The target is an OsmC family protein from Actinomycetota.

Target sequence: MTDNSLRSVSIERTRTGHFTATNARGGTIGFGTGSGTGSGTGSGTEDGTGFTPVELLLAAIGGCTAADADVATARHEEPTEFTVTVSGDKISDELGNRMTDLTVTFTVRFPDGAPGDRARAILPRAVTASHERLCTVSRTVEIGTPVTATVADV

Starting minibinder sequence: QPDFRFSRREVRTLRRLLRELNRIVRRNPRNAQREIMRAIDRMSEEDQDILMDASLGPIEIEEEDVEEEERELERMLEPVRDYLRRYFFPF

Every structure here is computed, and every effect on binding is inferred from those models rather than measured.

## Round 1

Q: The binder's E10, D49 and E60 form salt bridges with the target's R118, R75 and R125, respectively, and its L56, on helix 3, rests against the target's I122 and A126. What does E10K+D49P+L56D+E60K do?

A: It brings a large predicted loss, and the starting design remains the current lead. The variant has no reliable pose, so any explanation rests on general chemistry. The lysines would face arginines of like charge, proline can disrupt a helix, and aspartate is poorly suited to a nonpolar patch.

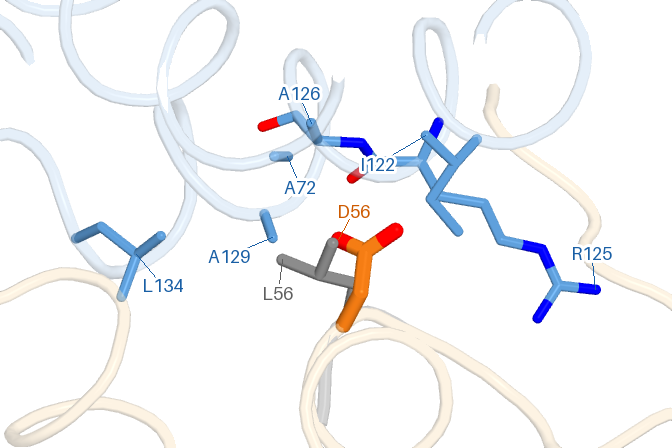
Binder substitution L56D, laid onto the earlier design's pose, with the old side chain in gray, the new one in orange and target residues including I122 and A126 in blue. The close-ups each come from a single predicted structure, whose polar contacts are dashed; some don't hold up in repeat predictions, and the text doesn't count them.

## Round 2

Q: Binder D53 engages the target's H76, R118 and I122, while binder L56 touches target I122 and A126. The binder's R85 lies against target L134, and its terminal F91 against target A67 and V71. How does the conservative set D53E+L56I+R85H+F91Y fare?

A: It comes out behind in the prediction and is dropped. E53 and H85 keep the same partners, and I56 also reaches target A129. Y91 hydrogen-bonds to the backbone of target A67 but leaves V71. Meanwhile binder M52 loses target V71, and binder F89 loses target A72. Thinner nonpolar packing along this target helix may be the cost.

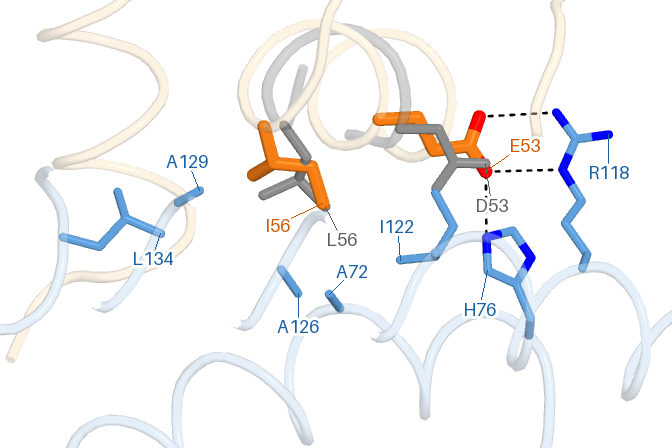
Binder substitutions L56I and D53E, with target residues including H76, R118, I122 and A129.

## Round 3

Q: The binder's loop residue F4 nestles among the target's R118, A121, I122 and R125. Binder L56 meets target I122 and A126, binder G57 grazes target R125, and binder R85 contacts target L134. What follows from F4Y+L56K+G57L+R85M?

A: The variant is predicted to bind much more weakly and is discarded. No dependable pose emerges. Lysine may be unwelcome on a nonpolar patch beside target R125, and replacing glycine could strain the loop after helix 3, but neither effect is isolated.

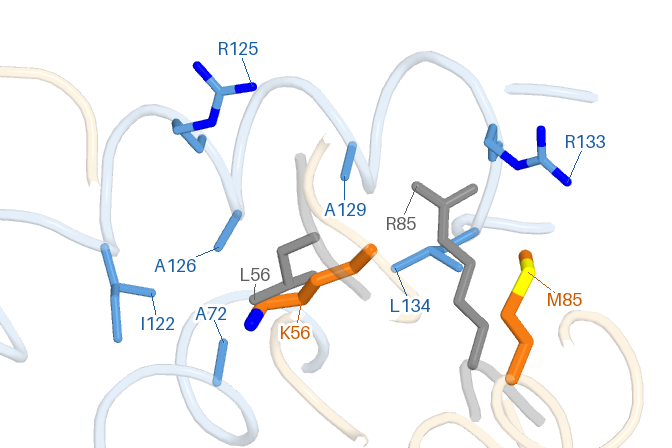
Binder substitutions L56K and R85M, with target residues including I122, R125, A126 and L134.

## Round 4

Q: E20 and V25, on the binder's first helix, have no lasting contact with the target. R85, on its fifth helix, leans on target L134. What is the effect of E20R+V25A+R85H?

A: This is a predicted gain, and the variant becomes the current lead, carrying all three substitutions forward. R20 and A25 stay clear of the target, and H85 still meets target L134. Binder L56 shifts from target I122 to R125, and binder M52 loses target V71.

The contacts do not readily explain the gain. Histidine may ease repulsion near target R133, but R85H was also part of the losing set in round 2, and the other substitutions could act through the binder's fold.

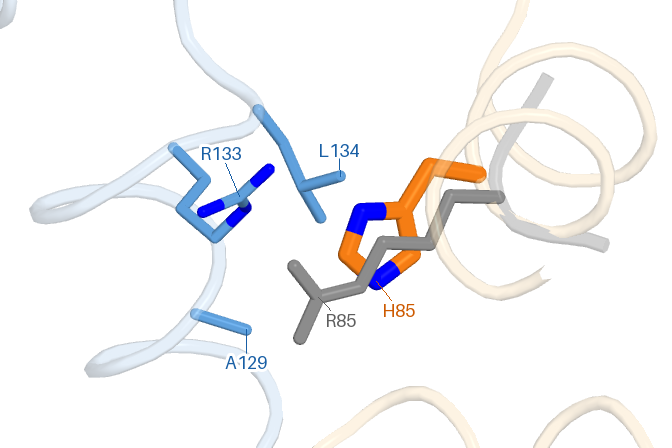
Binder substitution R85H, with target residues A129, R133 and L134.

## Round 5

Q: Binder E45, on helix 3, only brushes target R75, and binder R26 and R81 have no regular partner on the target. How do the charge reversals R26E+E45R+R81E compare with the current lead?

A: They are predicted to be harmless but no real help, so they are not kept. E26 makes no steady contact, while E81 forms a salt bridge with target R133. R45 lies along target R75 and hydrogen-bonds to its backbone, bringing like charges together. At target R125, binder D53 gains a backbone hydrogen bond, F4 loses one, and E60 loses its salt bridge. These changes may roughly cancel.

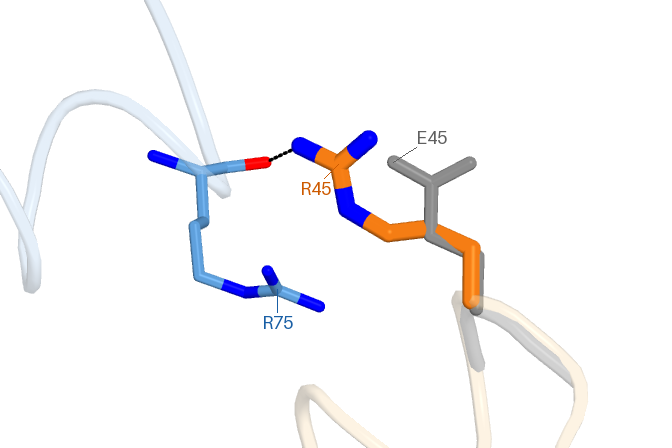
Binder substitution E45R, with target residue R75.

## Round 6

Q: Binder F4 sits against target R118, A121 and I122, with a backbone hydrogen bond to R125. Binder Q48 hydrogen-bonds to target R75, and binder F89, in the terminal loop, covers target D68, V71, A72 and L134. What happens with F4L+Q48V+F89K?

A: The variant falls far behind in the prediction and is set aside. L4 no longer reaches target R118, and V48 touches target R75 without hydrogen bonding. K89 gains a salt bridge with target D68 but abandons V71 and A72, and binder F91 also slips off V71. The new charge pair probably cannot repay the lost aromatic packing and hydrogen bonding.

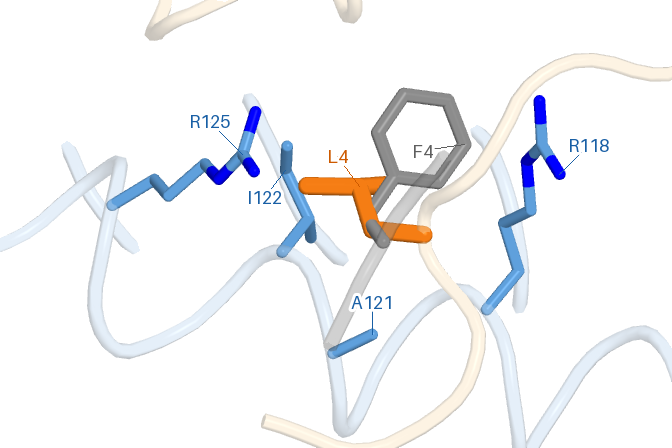
Binder substitution F4L, with target residues R118, A121, I122 and R125.

## Round 7

Q: Binder L56 now lies on target R125 and A126, and binder P58 makes a backbone hydrogen bond with R125. The binder's F6 lightly touches target R118, as its F88 does target V71 and R75. Where does F6I+L56V+P58I+F88P leave the design?

A: The result is a large predicted loss, and the current lead stands. The model cannot place this variant with confidence. Proline at 88 could distort helix 5 just ahead of F89, while losing P58 could loosen the loop that meets target R125.

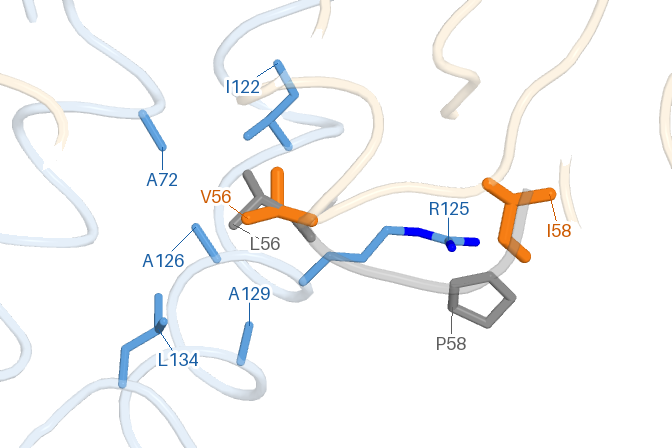
Binder substitutions L56V and P58I, with target residues including I122, R125 and A126.

## Round 8

Q: Binder Q48 hydrogen-bonds to target R75, and binder P58 has its backbone link to target R125. The binder's H85 and F89 share target L134, with F89 also covering D68, V71 and A72. What comes of Q48E+P58Y+H85M+F89K?

A: The set is predicted to be very harmful and is not adopted. There is no trustworthy pose to inspect. F89K recurs from round 6, which raises suspicion that this largely nonpolar patch needs the ring, though the other substitutions may contribute.

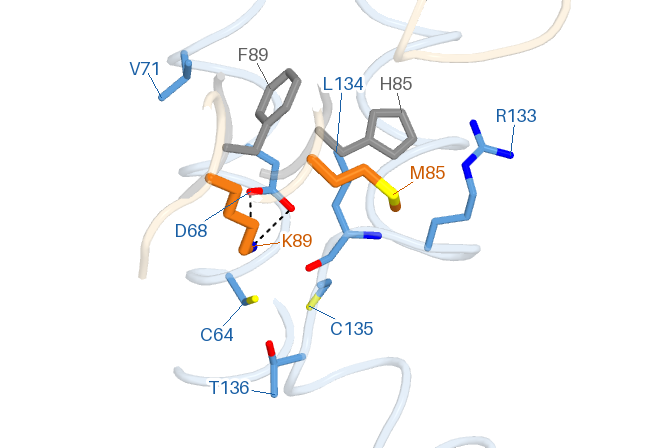
Binder substitutions F89K and H85M, with target residues including D68, V71, R133 and L134.

## Round 9

Q: Binder D3 has no steady target contact, E10 pairs with target R118, and F88 skims target V71 and R75. How does D3T+E10G+F88E perform?

A: Much weaker binding is predicted, so the current lead stays. E88 packs against target V71 and R75 and forms a salt bridge with the latter, and T3 just reaches target A121. However, G10 loses target R118, binder F4 loses target A121, and binder M52 loses target A72. Glycine removes a charge pair and may destabilize helix 1, which could outweigh the new salt bridge.

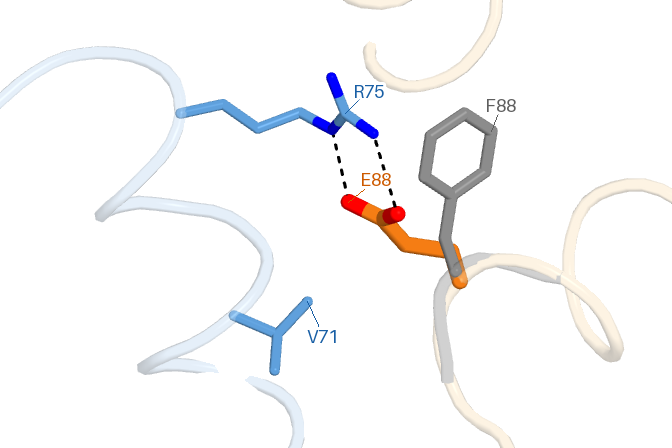
Binder substitution F88E, with target residues V71 and R75.

## Round 10

Q: Binder D49 lies against target R75 and H76, pairing with the arginine, and binder D82 pairs with target R133. Binder L56 contacts target R125 and A126, while F88 is at the fringe of target V71 and R75. What does D49H+L56H+D82E+F88L bring?

A: It comes out far behind in the prediction and is left out. Without a credible pose, the cause is uncertain. Histidine at 56 may be too polar or the wrong shape for the surface around target A126, and at 49 it may fit poorly beside target R75 and H76.

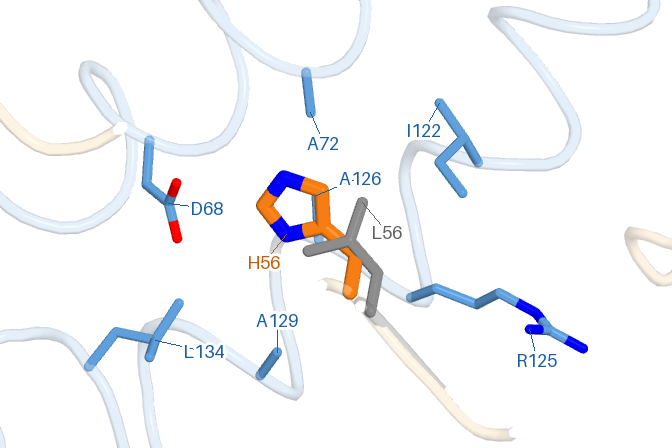
Binder substitution L56H, with target residues including I122, R125, A126 and A129.

## Round 11

Q: Binder M52 rests on target A72 and R75, L56 on target R125 and A126, and F89 on target D68, V71, A72 and L134. Binder D3 has no consistent partner. What is the outcome of D3E+M52A+L56V+F89T?

A: The prediction shows a large loss, and nothing is carried forward. A52 retains only target R75, V56 trades target A126 for I122, and T89 scarcely reaches target D68 and L134. E3 merely grazes target A121. The smaller side chains probably leave too much nonpolar surface uncovered, particularly around target V71 and A72.

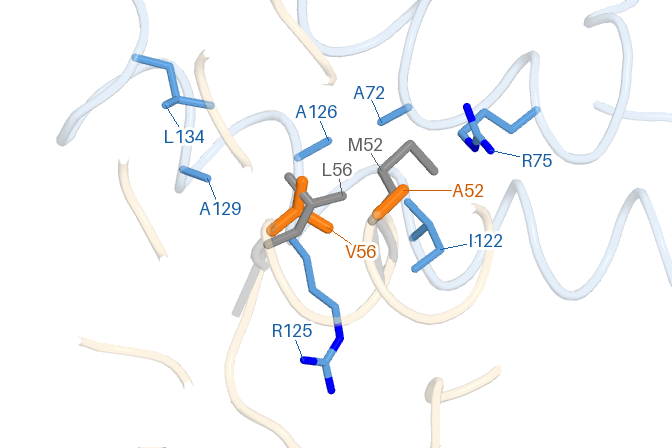
Binder substitutions L56V and M52A, with target residues including A72, R75, I122 and A126.

## Round 12

Q: The binder's N31, in a loop, and D41, on helix 2, make no sustained target contact. Its F91 lies on target A67 and V71. What does N31G+D41S+F91Q change?

A: Predicted binding is about the same, and the current lead is retained. G31 and S41 remain out of contact, while Q91 hydrogen-bonds to target D68 and makes a backbone hydrogen bond with target R7. Elsewhere, binder E45 gains a salt bridge with target R75, and binder D53 loses its bridge with target R118. Polar contacts seem able to stand in for the ring at this chain end.

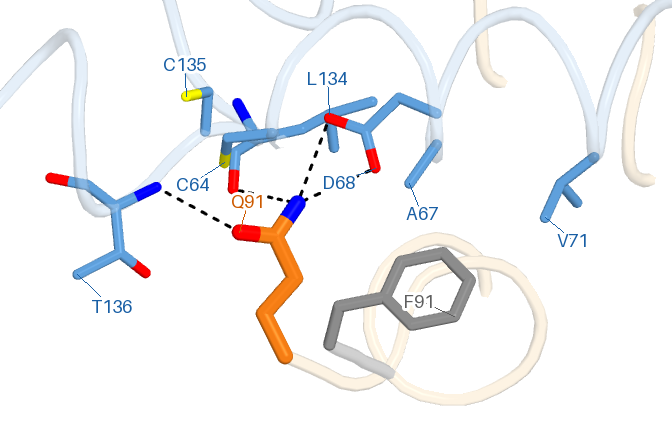
Binder substitution F91Q, with target residues including A67, D68 and V71.

## Round 13

Q: Binder F4 occupies the patch of target R118, A121, I122 and R125, and binder E10 pairs with R118. Binder F89 spans target D68, V71, A72 and L134. How does F4Q+E10G+F89I turn out?

A: It is predicted to be strongly harmful and is dropped. The model finds no convincing pose. Removing both rings along with the salt bridge plausibly weakens both ends of the interface, though their shares cannot be separated.

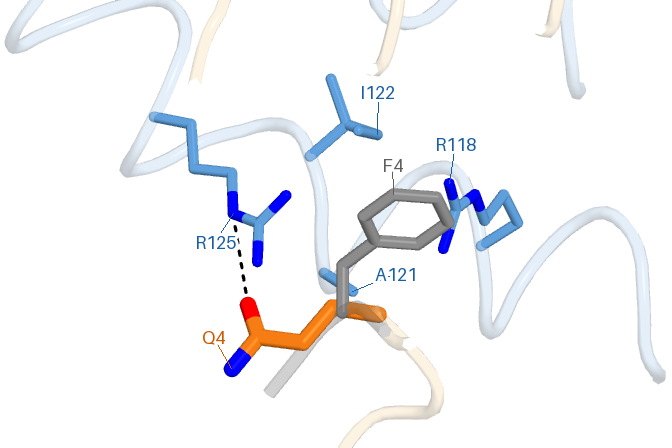
Binder substitution F4Q, with target residues R118, A121, I122 and R125.

## Round 14

Q: Binder P2 just touches target A121, beside the patch held by F4 at target R118, A121, I122 and R125. Binder F91 contacts target A67 and V71. What results from P2Y+F4E+F91K?

A: The variant is predicted to bind more weakly, leaving the current lead in place. Y2 finds no stable contact. E4 forms a salt bridge with target R125 and K91 forms one with target D68, but the packing of both rings is gone. Exposed charge pairs compete with water, so they may return less than the nonpolar contacts they replace.

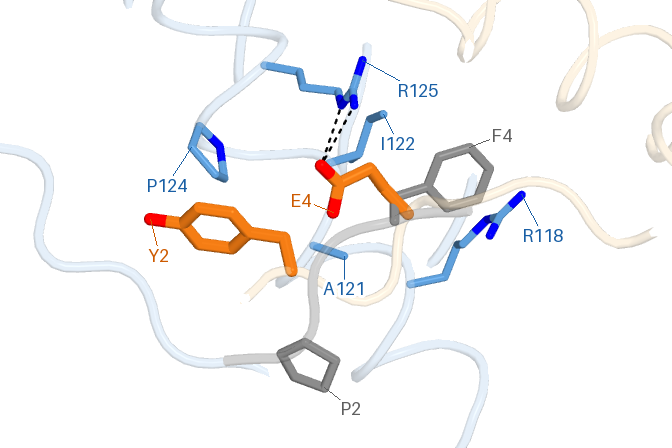
Binder substitutions F4E and P2Y, with target residues including R118, A121, I122 and R125.

## Round 15

Q: On binder helix 3, E45 brushes target R75, and D49 pairs with that arginine while also touching target H76. Binder D3 and I50 have no steady target contacts. What does D3S+E45R+D49N+I50L do?

A: It comes out ahead in the prediction and becomes the current lead. N49 hydrogen-bonds to both the side chain and backbone of target R75 and still touches H76. R45 lies against target R75 despite their like charges, L50 grazes target R118, and S3 stays clear. Binder L56 extends to target A129. Target R125 gains backbone hydrogen bonds with binder D53 and A54, while losing its hydrogen bond to F4 and its salt bridge to E60.

Asparagine can both donate and accept hydrogen bonds, which may help seat helix 3. E45R was part of a neutral set in round 5, so the other substitutions probably matter, but none is tested alone.

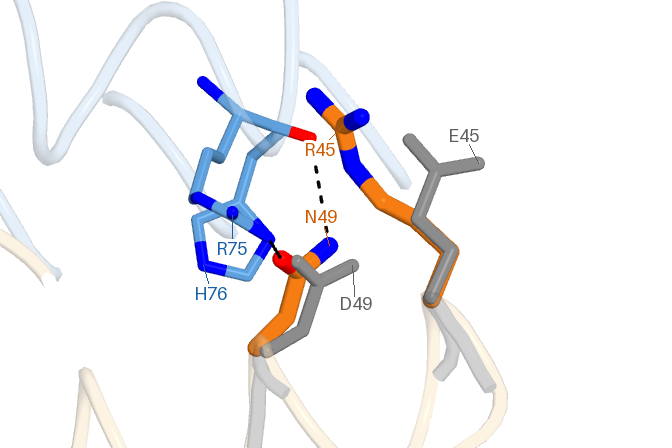
Binder substitutions D49N and E45R, with target residues R75 and H76.

## What the predictions favor

The best design is the round 15 variant, D3S+E20R+V25A+E45R+D49N+I50L+R85H relative to the start. It has a large predicted gain over the starting design and a confidently modelled interface.

Final sequence: QPSFRFSRREVRTLRRLLRRLNRIARRNPRNAQREIMRAIDRMSREDQNLLMDASLGPIEIEEEDVEEEERELERMLEPVRDYLHRYFFPF

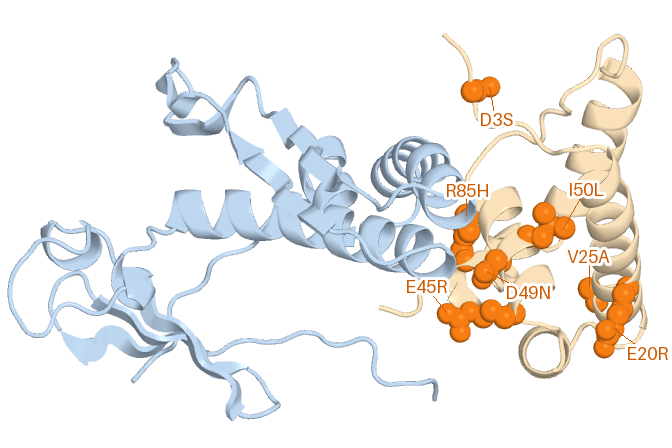
The final complex, with the target in pale blue, the binder in pale orange and side chains that differ from the start as orange spheres.

The predictions favor nonpolar coverage of the two target helices at this site. That means phenylalanine at binder position 4 against target R118, A121, I122 and R125, and at 89 against target D68, V71, A72 and L134. Between them, binder M52 covers target A72 and binder L56 covers target A126 and A129. Every variant altering one of these positions falls behind, although always alongside other substitutions. Position 91 appears more tolerant, accepting glutamine.

Around this packing, the models favor polar partners for the target's arginines. Acidic binder residues E10 and D53 meet target R118, and D82 meets target R133, beside binder H85 on target L134. Binder Q48 and N49 hydrogen-bond to target R75, which need not have an acidic partner, while binder F88 packs against it. Target R125 is held by backbone hydrogen bonds around the end of helix 3, including the G57 and P58 loop.

The predictions argue against shrinking the main nonpolar side chains, trading them for salt bridges, reshaping that loop, or putting glycine or proline into the contacting helices.